User: I have a nanobody (VHH) designed against a phage virion morphogenesis protein from Oscillatoriales, possibly just one domain of it.

Target: MIKISVDGKQLKRDVGLVRSRVSNLQPPLRGFGHYLEQETANQFNTETDPQGRRWAELKPSTLQQKRAKGYPDDILTATGEMRSTVYSVATKRSLEFGIRDPKARWHQHGTSKMPQRQIIGITPKRLKYGSKLIKVWIVGRRR

Starting design: DVQLQASGGGSVQAGGSLRLSCVASQNLSSNWALGWYRQVPGSQRERVALIGKTKTYYAGSVEGRFTISRDNAKNSIYLQMNNLKPEDSAVYYCRAKNRGLYWGQGTQVTVSS

A model of the two together, with the target as the first chain:
């Protein structure tokens, strides 16, 4: 005869742990925020938008002005101030991800005199990563 | 501060090959963007090839002919240039970028017809 016994205390503990983790998503959302910040830093390094497409080149006049002032030639990082304002803030239920530098709005959308150079974005691939972090947190976090 | 030493330039007949090397003074992690640029006198320095964390990027004029690679153990990046054309003649510069931007000294490539 084969018997299987199930401990009710272990089942109650497992349900309580799932309920606690669903009510507090801050840990996986912080992880997702750090991932987005790293992806954005990589975009500045490669001078690409969130989809991996190259940002528009600098005009010759812009390059001449930057060189006269001793600034680097790279796109969007004349002094590095813009990339340092990329941030994320996680709560128990939400993630805020953005860039505080007011010049970012002009690049993000472009203007009649400035080509679009998207800086921040959550692509489908990035969102899938965030969803995986949440799923692992809720269900698959056993060690 | 990062110092970059470029080498491997020279003179070659059209259709020939060259391999450029660039050695960094310190270990560059995979999140650095490393690349090769070129400049003809009187013109703007142009991007030739770039290697990021997971992807490579090439100028259209060199795609299929040039290959960028990195060897993190040797702190080095390379540009293999095949089927060279006279219009590939330029001073070639390596570049490393993270929060900072660092250039190597140029190496001359001359392709004669």

How does it sit on the target?

Reply: The modelling finds no dependable placement for it. All structures and binding effects here are computed estimates, untested by experiment. Numbering runs sequentially along each chain, without an antibody scheme. Each design is compared with the reference, the best so far, and mutations always refer to the binder.

User: I'm deciding whether to order L50D+A59L. Does it bind better or worse than the start?

Reply: Worse; predicted binding drops. In CDR2, one mutation trades a hydrophobic side chain for an acid and the other adds bulk. Neither design has a reliable pose, so contacts can't explain the drop.

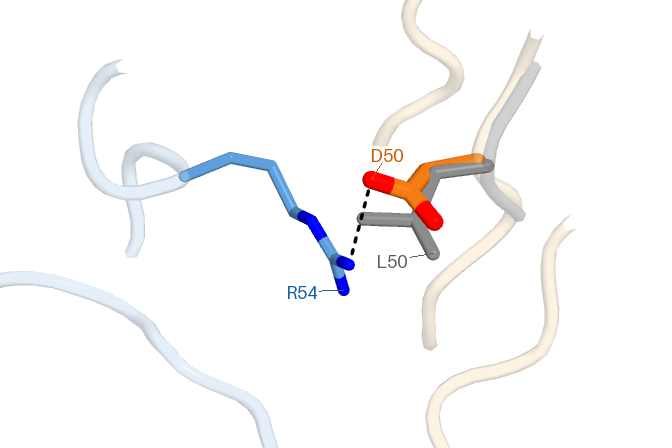
L50D near target R54, with the old binder overlaid on the new pose; the old side chain is gray, the new one orange and target residues blue. Throughout, dashed lines are the polar contacts of just the one model drawn; some don't hold up in repeat predictions, and the text doesn't count them.

User: Would N98G be a gain or a loss?

Reply: A predicted loss. Glycine removes an amide from CDR3 and may loosen the loop, but the binder's position remains too uncertain to identify a lost contact.

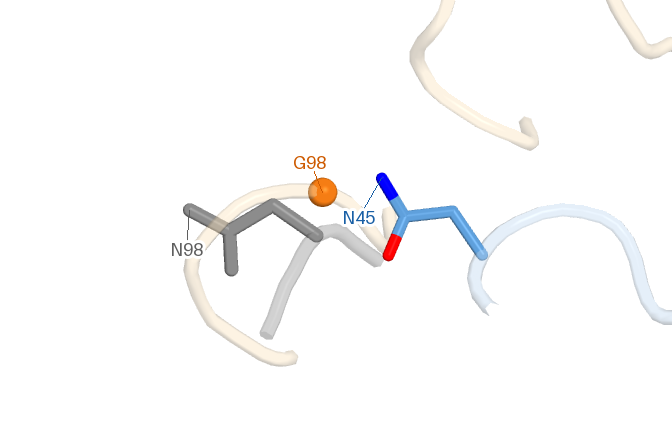
N98G with target N45.

User: Would ordering N31D give me a better binder?

Reply: No, an equivalent one is expected. The new aspartate in CDR1 makes a backbone hydrogen bond to target N45, but that brings no advantage, and the start remains the reference.

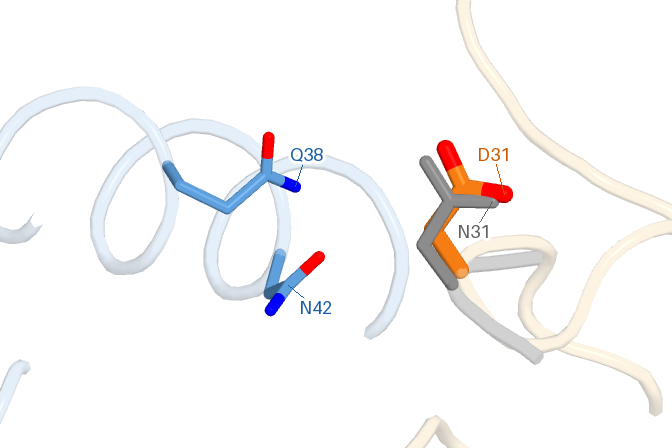
N31D with target Q38 and N42.

User: Does Y57K improve complementarity at the interface?

Reply: No, modelled binding worsens. An aromatic ring in CDR2 becomes a flexible, positively charged chain. With no settled pose before or after, the cause is unclear.

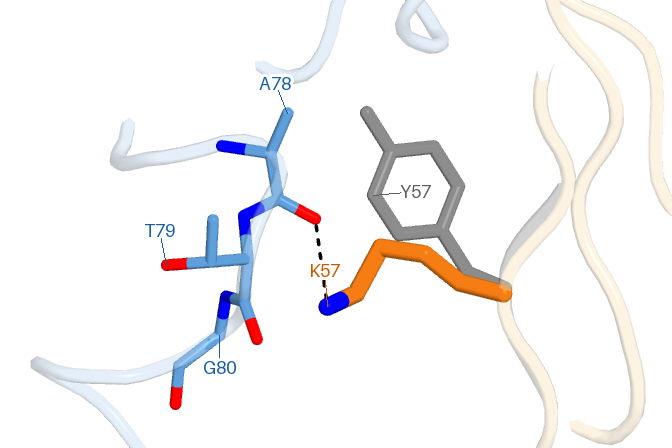
Y57K near target A78, T79 and G80, with the old binder overlaid on the new pose.

User: Does L50V+T54D bind better or worse?

Reply: Better; predicted binding improves, and the binder now has a defined pose. In CDR2, V50 grazes target T46, while D54 lies near target E39, another negative charge. These contacts hardly explain the gain, and neither mutation can be credited alone. This design becomes the reference.

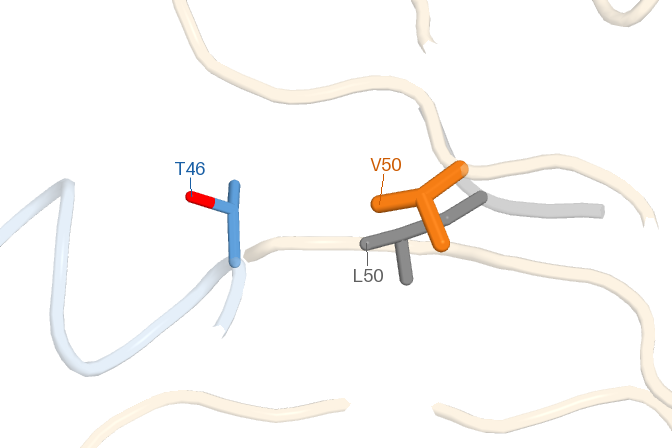
L50V with target T46.

User: Is adding K55V a gain or a loss?

Reply: A computed gain. The lysine in CDR2 sits close to target K125, whereas valine packs against target T46, probably replacing repulsion with a useful contact. Binder Y57 also gains a hydrogen bond to the target's T46 backbone and packing against its R54, though binder Q44 loses a hydrogen bond to the backbone of target L58. K55V joins the reference.

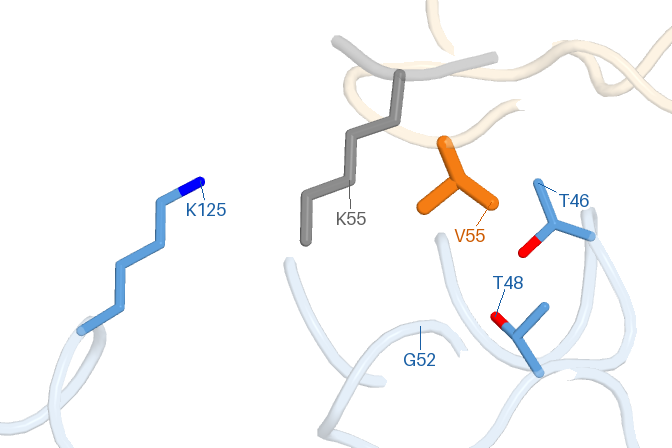
K55V with target T46, T48, G52 and K125.

User: Would G52N+Y57K give me a better binder than I have now?

Reply: No, a far worse one is predicted. In the reference, binder G52 in CDR2 just brushes target T46, while Y57 bonds to that residue's backbone and rests against target T48 and R54. The variant has no reliable pose. Asparagine may crowd the interface, or lysine may be repelled by target R54.

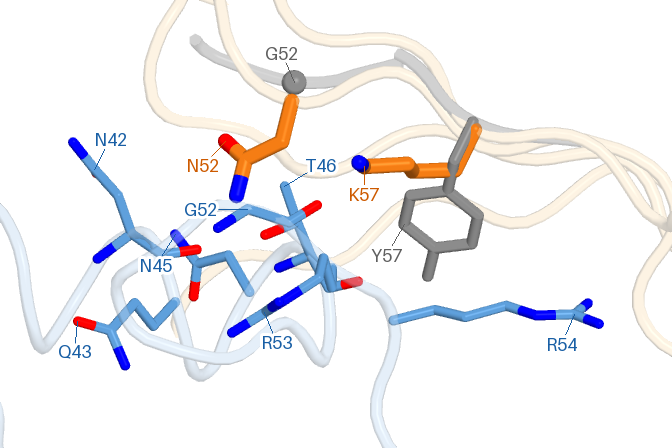
G52N+Y57K overlaid on the earlier pose, with target residues including N45, T46 and R54.

User: Does T56I improve the fit?

Reply: No, modelled binding is about the same. Neither side chain at this CDR2 position keeps a steady contact with the target. Elsewhere, binder K97 swaps packing on target E47 for a salt bridge and is no longer close to target R83, without net benefit. The reference keeps T56.

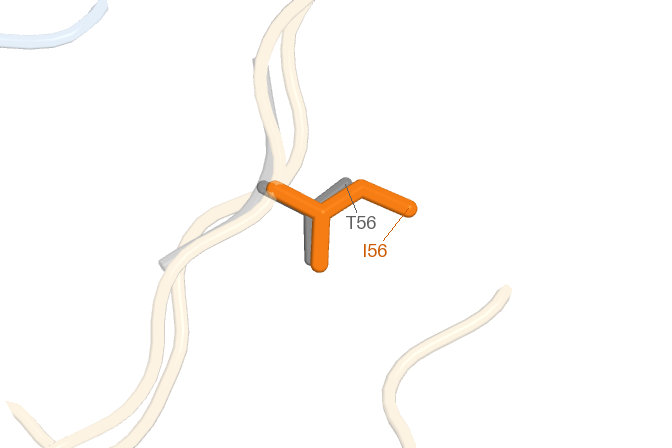
T56I, with no target residue close enough to be drawn.

User: If I order A33Q+Y57T, will it bind better or worse?

Reply: Far worse, by prediction. Binder A33 in CDR1 packs against target N45 and T46, where glutamine may be too long. Threonine also removes the Y57 ring that lies against target T48 and R54. The pose becomes uncertain, and the two effects can't be separated.

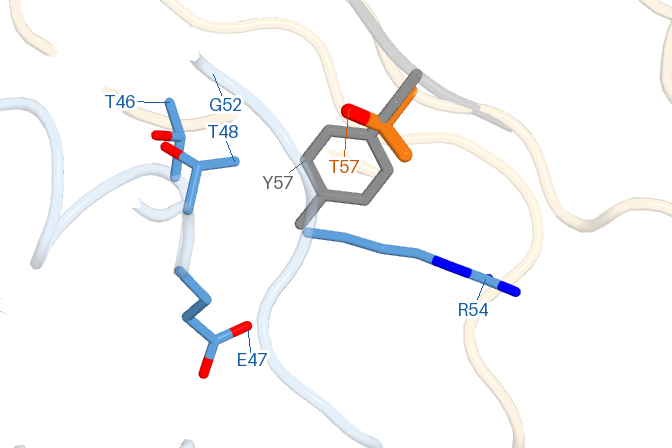
Y57T overlaid on the earlier pose, with target T46, E47, T48, G52 and R54.

User: Would N31D+T56I together be a gain or a loss?

Reply: Neither, in the predictions. Binder residue 31 makes a backbone hydrogen bond to target N45 as either asparagine or aspartate, and residue 56 still has no lasting contact. Binder R99 picks up packing on target R83, but the reference stays.

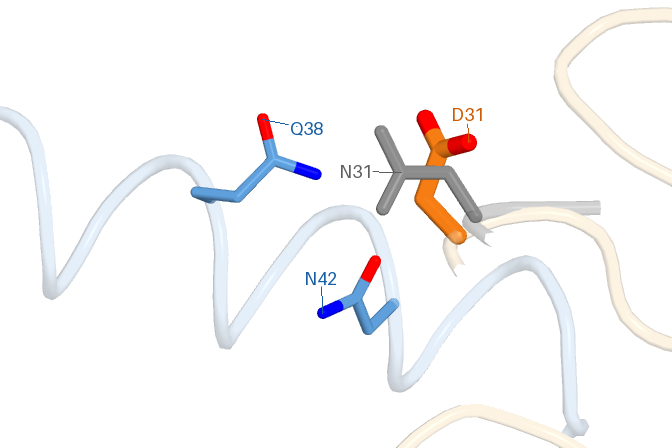
N31D with target Q38 and N42.

User: Would ordering G52T+R99D get me a better binder?

Reply: No, it is expected to be far worse. Binder R99 in CDR3 is near target R83, so an acid there looks sensible on charge alone, yet the design loses its defined pose. Threonine may not fit where glycine skims target T46, although R99D could also be responsible.

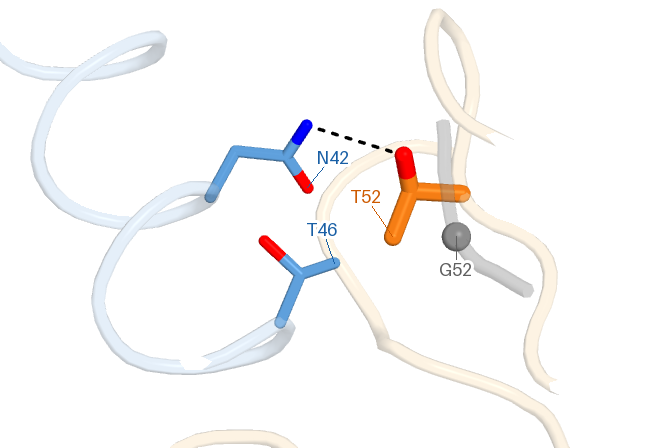
G52T with target N42 and T46.

User: Does A33D+Y57W improve complementarity?

Reply: No, computed binding worsens sharply, and no dependable pose remains. Aspartate puts a charge where alanine packs on target N45 and T46, which could be costly to bury. Tryptophan is bulkier than tyrosine and lacks its hydroxyl, so it may not preserve the contacts with target T46, T48 and R54.

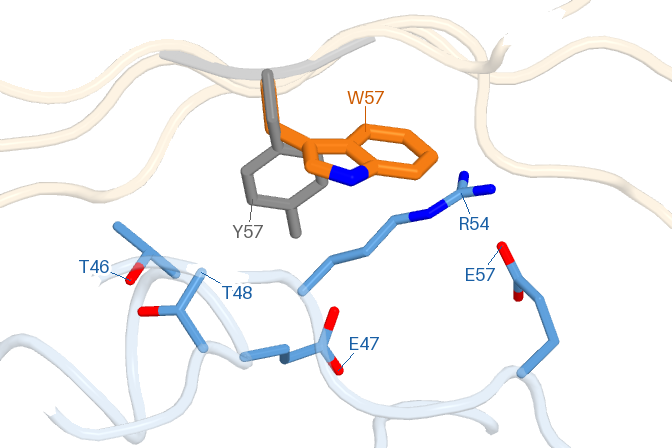
Y57W overlaid on the earlier pose, with target T46, E47, T48, R54 and E57.

User: Does Y57A+L101G bind better or worse than the reference?

Reply: Better; predicted binding improves. Alanine still packs on target R54 but gives up tyrosine's contacts with target T46 and T48. In CDR3, glycine drops leucine's packing on target D74.

The new interactions are elsewhere. Binder R47, in the framework, gains hydrogen bonds involving the backbone at target E47 and R54, and binder K53 forms a salt bridge with target E39. Meanwhile, binder R95 loses its salt bridge to target E47, and binder K97 loses packing on target E47 and D74. Smaller side chains may let the binder settle differently, though neither mutation is isolated. Both enter the reference.

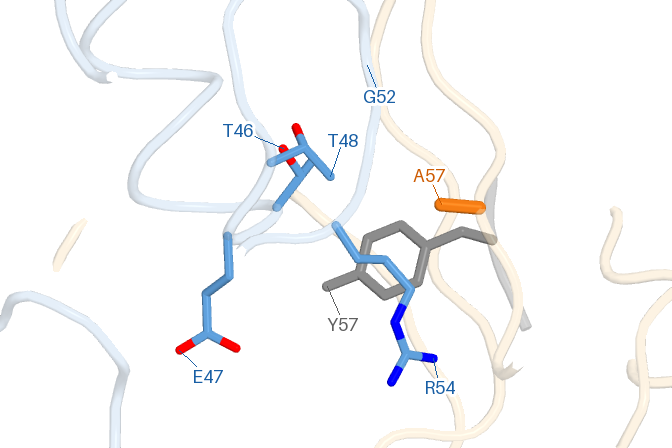
Y57A with target T46, E47, T48, G52 and R54.

User: Would A59D+K97T be a gain or a loss?

Reply: A large predicted loss. Binder K97 in CDR3 makes salt bridges with target E47 and D74, hydrogen bonds to the backbone of target F44 and packs on target N45. Threonine keeps only the packing, and binder N98 also loses its hydrogen bond to target N45.

Binder A59 only grazes target R54. Aspartate forms a salt bridge with it but sits near the like-charged target E57, and binder V55 gains packing on target T46. Losing the lysine's network is the likelier cause, though A59D may contribute.

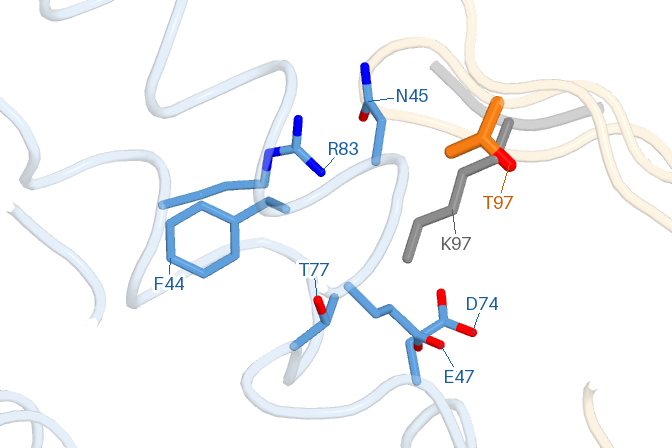
K97T with target F44, N45, E47, D74, T77 and R83.

User: Would ordering G52P+R95L give me a better binder?

Reply: No, a much worse one is predicted, with no reliable placement. Leucine cannot replace the salt bridge from binder R95 in CDR3 to target D74. Proline restricts the backbone where glycine lightly touches target T46, and may distort CDR2.

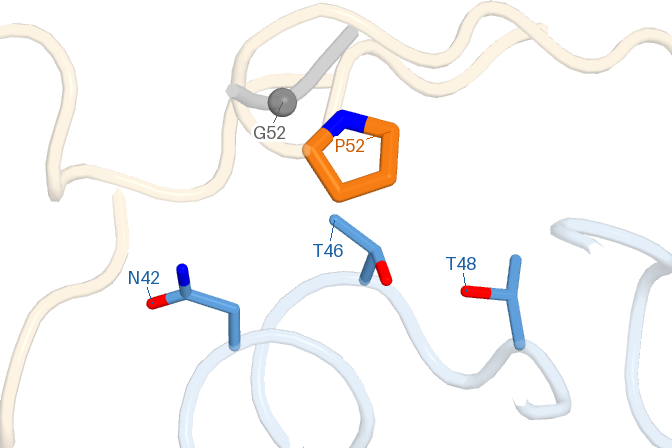
G52P overlaid on the earlier pose, with target N42, T46 and T48.

User: Does R95G improve complementarity?

Reply: No, modelled binding worsens. Glycine makes no steady contact, so the salt bridge to target D74 disappears, and binder K97 loses its hydrogen bond to the backbone of target F44. This single mutation suggests that arginine both supplies a useful charge and helps position CDR3.

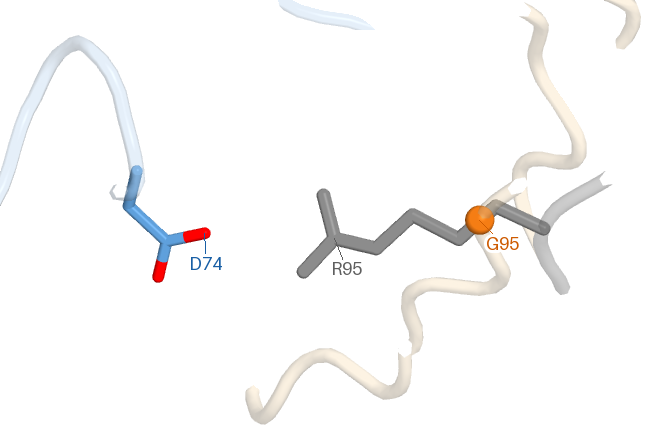
R95G with target D74.

User: Which design is best overall?

Reply: The one carrying L50V+T54D+K55V+Y57A+L101G. It is predicted to bind far better than the start, with moderate confidence in its interface.

Final design: DVQLQASGGGSVQAGGSLRLSCVASQNLSSNWALGWYRQVPGSQRERVAVIGKDVTAYAGSVEGRFTISRDNAKNSIYLQMNNLKPEDSAVYYCRAKNRGGYWGQGTQVTVSS

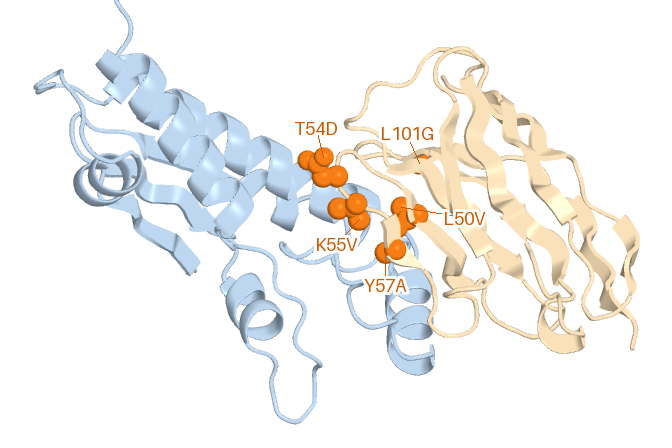
The final complex, with the target pale blue, the binder pale orange and side chains that differ from the start as orange spheres.

User: What does this target want from a binder?

Reply: The predictions favor long, positive side chains facing its acidic residues. Binder R95 and K97 pair with target D74, K97 and R47 with target E47, R47 with target E57, and K53 with target E39. Only R95's contribution is isolated by a single mutation. Binder D54 supplies the opposite charge for target K125, despite lying near target E39.

Around the helical target residues N45 and T46, the models favor hydrogen bonds and compact packing. Binder N31, N98 and R99 bond to N45, A33 packs against both residues, and V50 rests on T46. Nearby, binder V55 packs on target G52 and binder A57 on target R54.

They argue against lysine at binder position 55, near target K125, and against removing the positive charges at 95 or 97. Keeping binder G52 and A33 small also looks prudent, since every design that enlarges either is predicted to be far worse, although each carries a second mutation.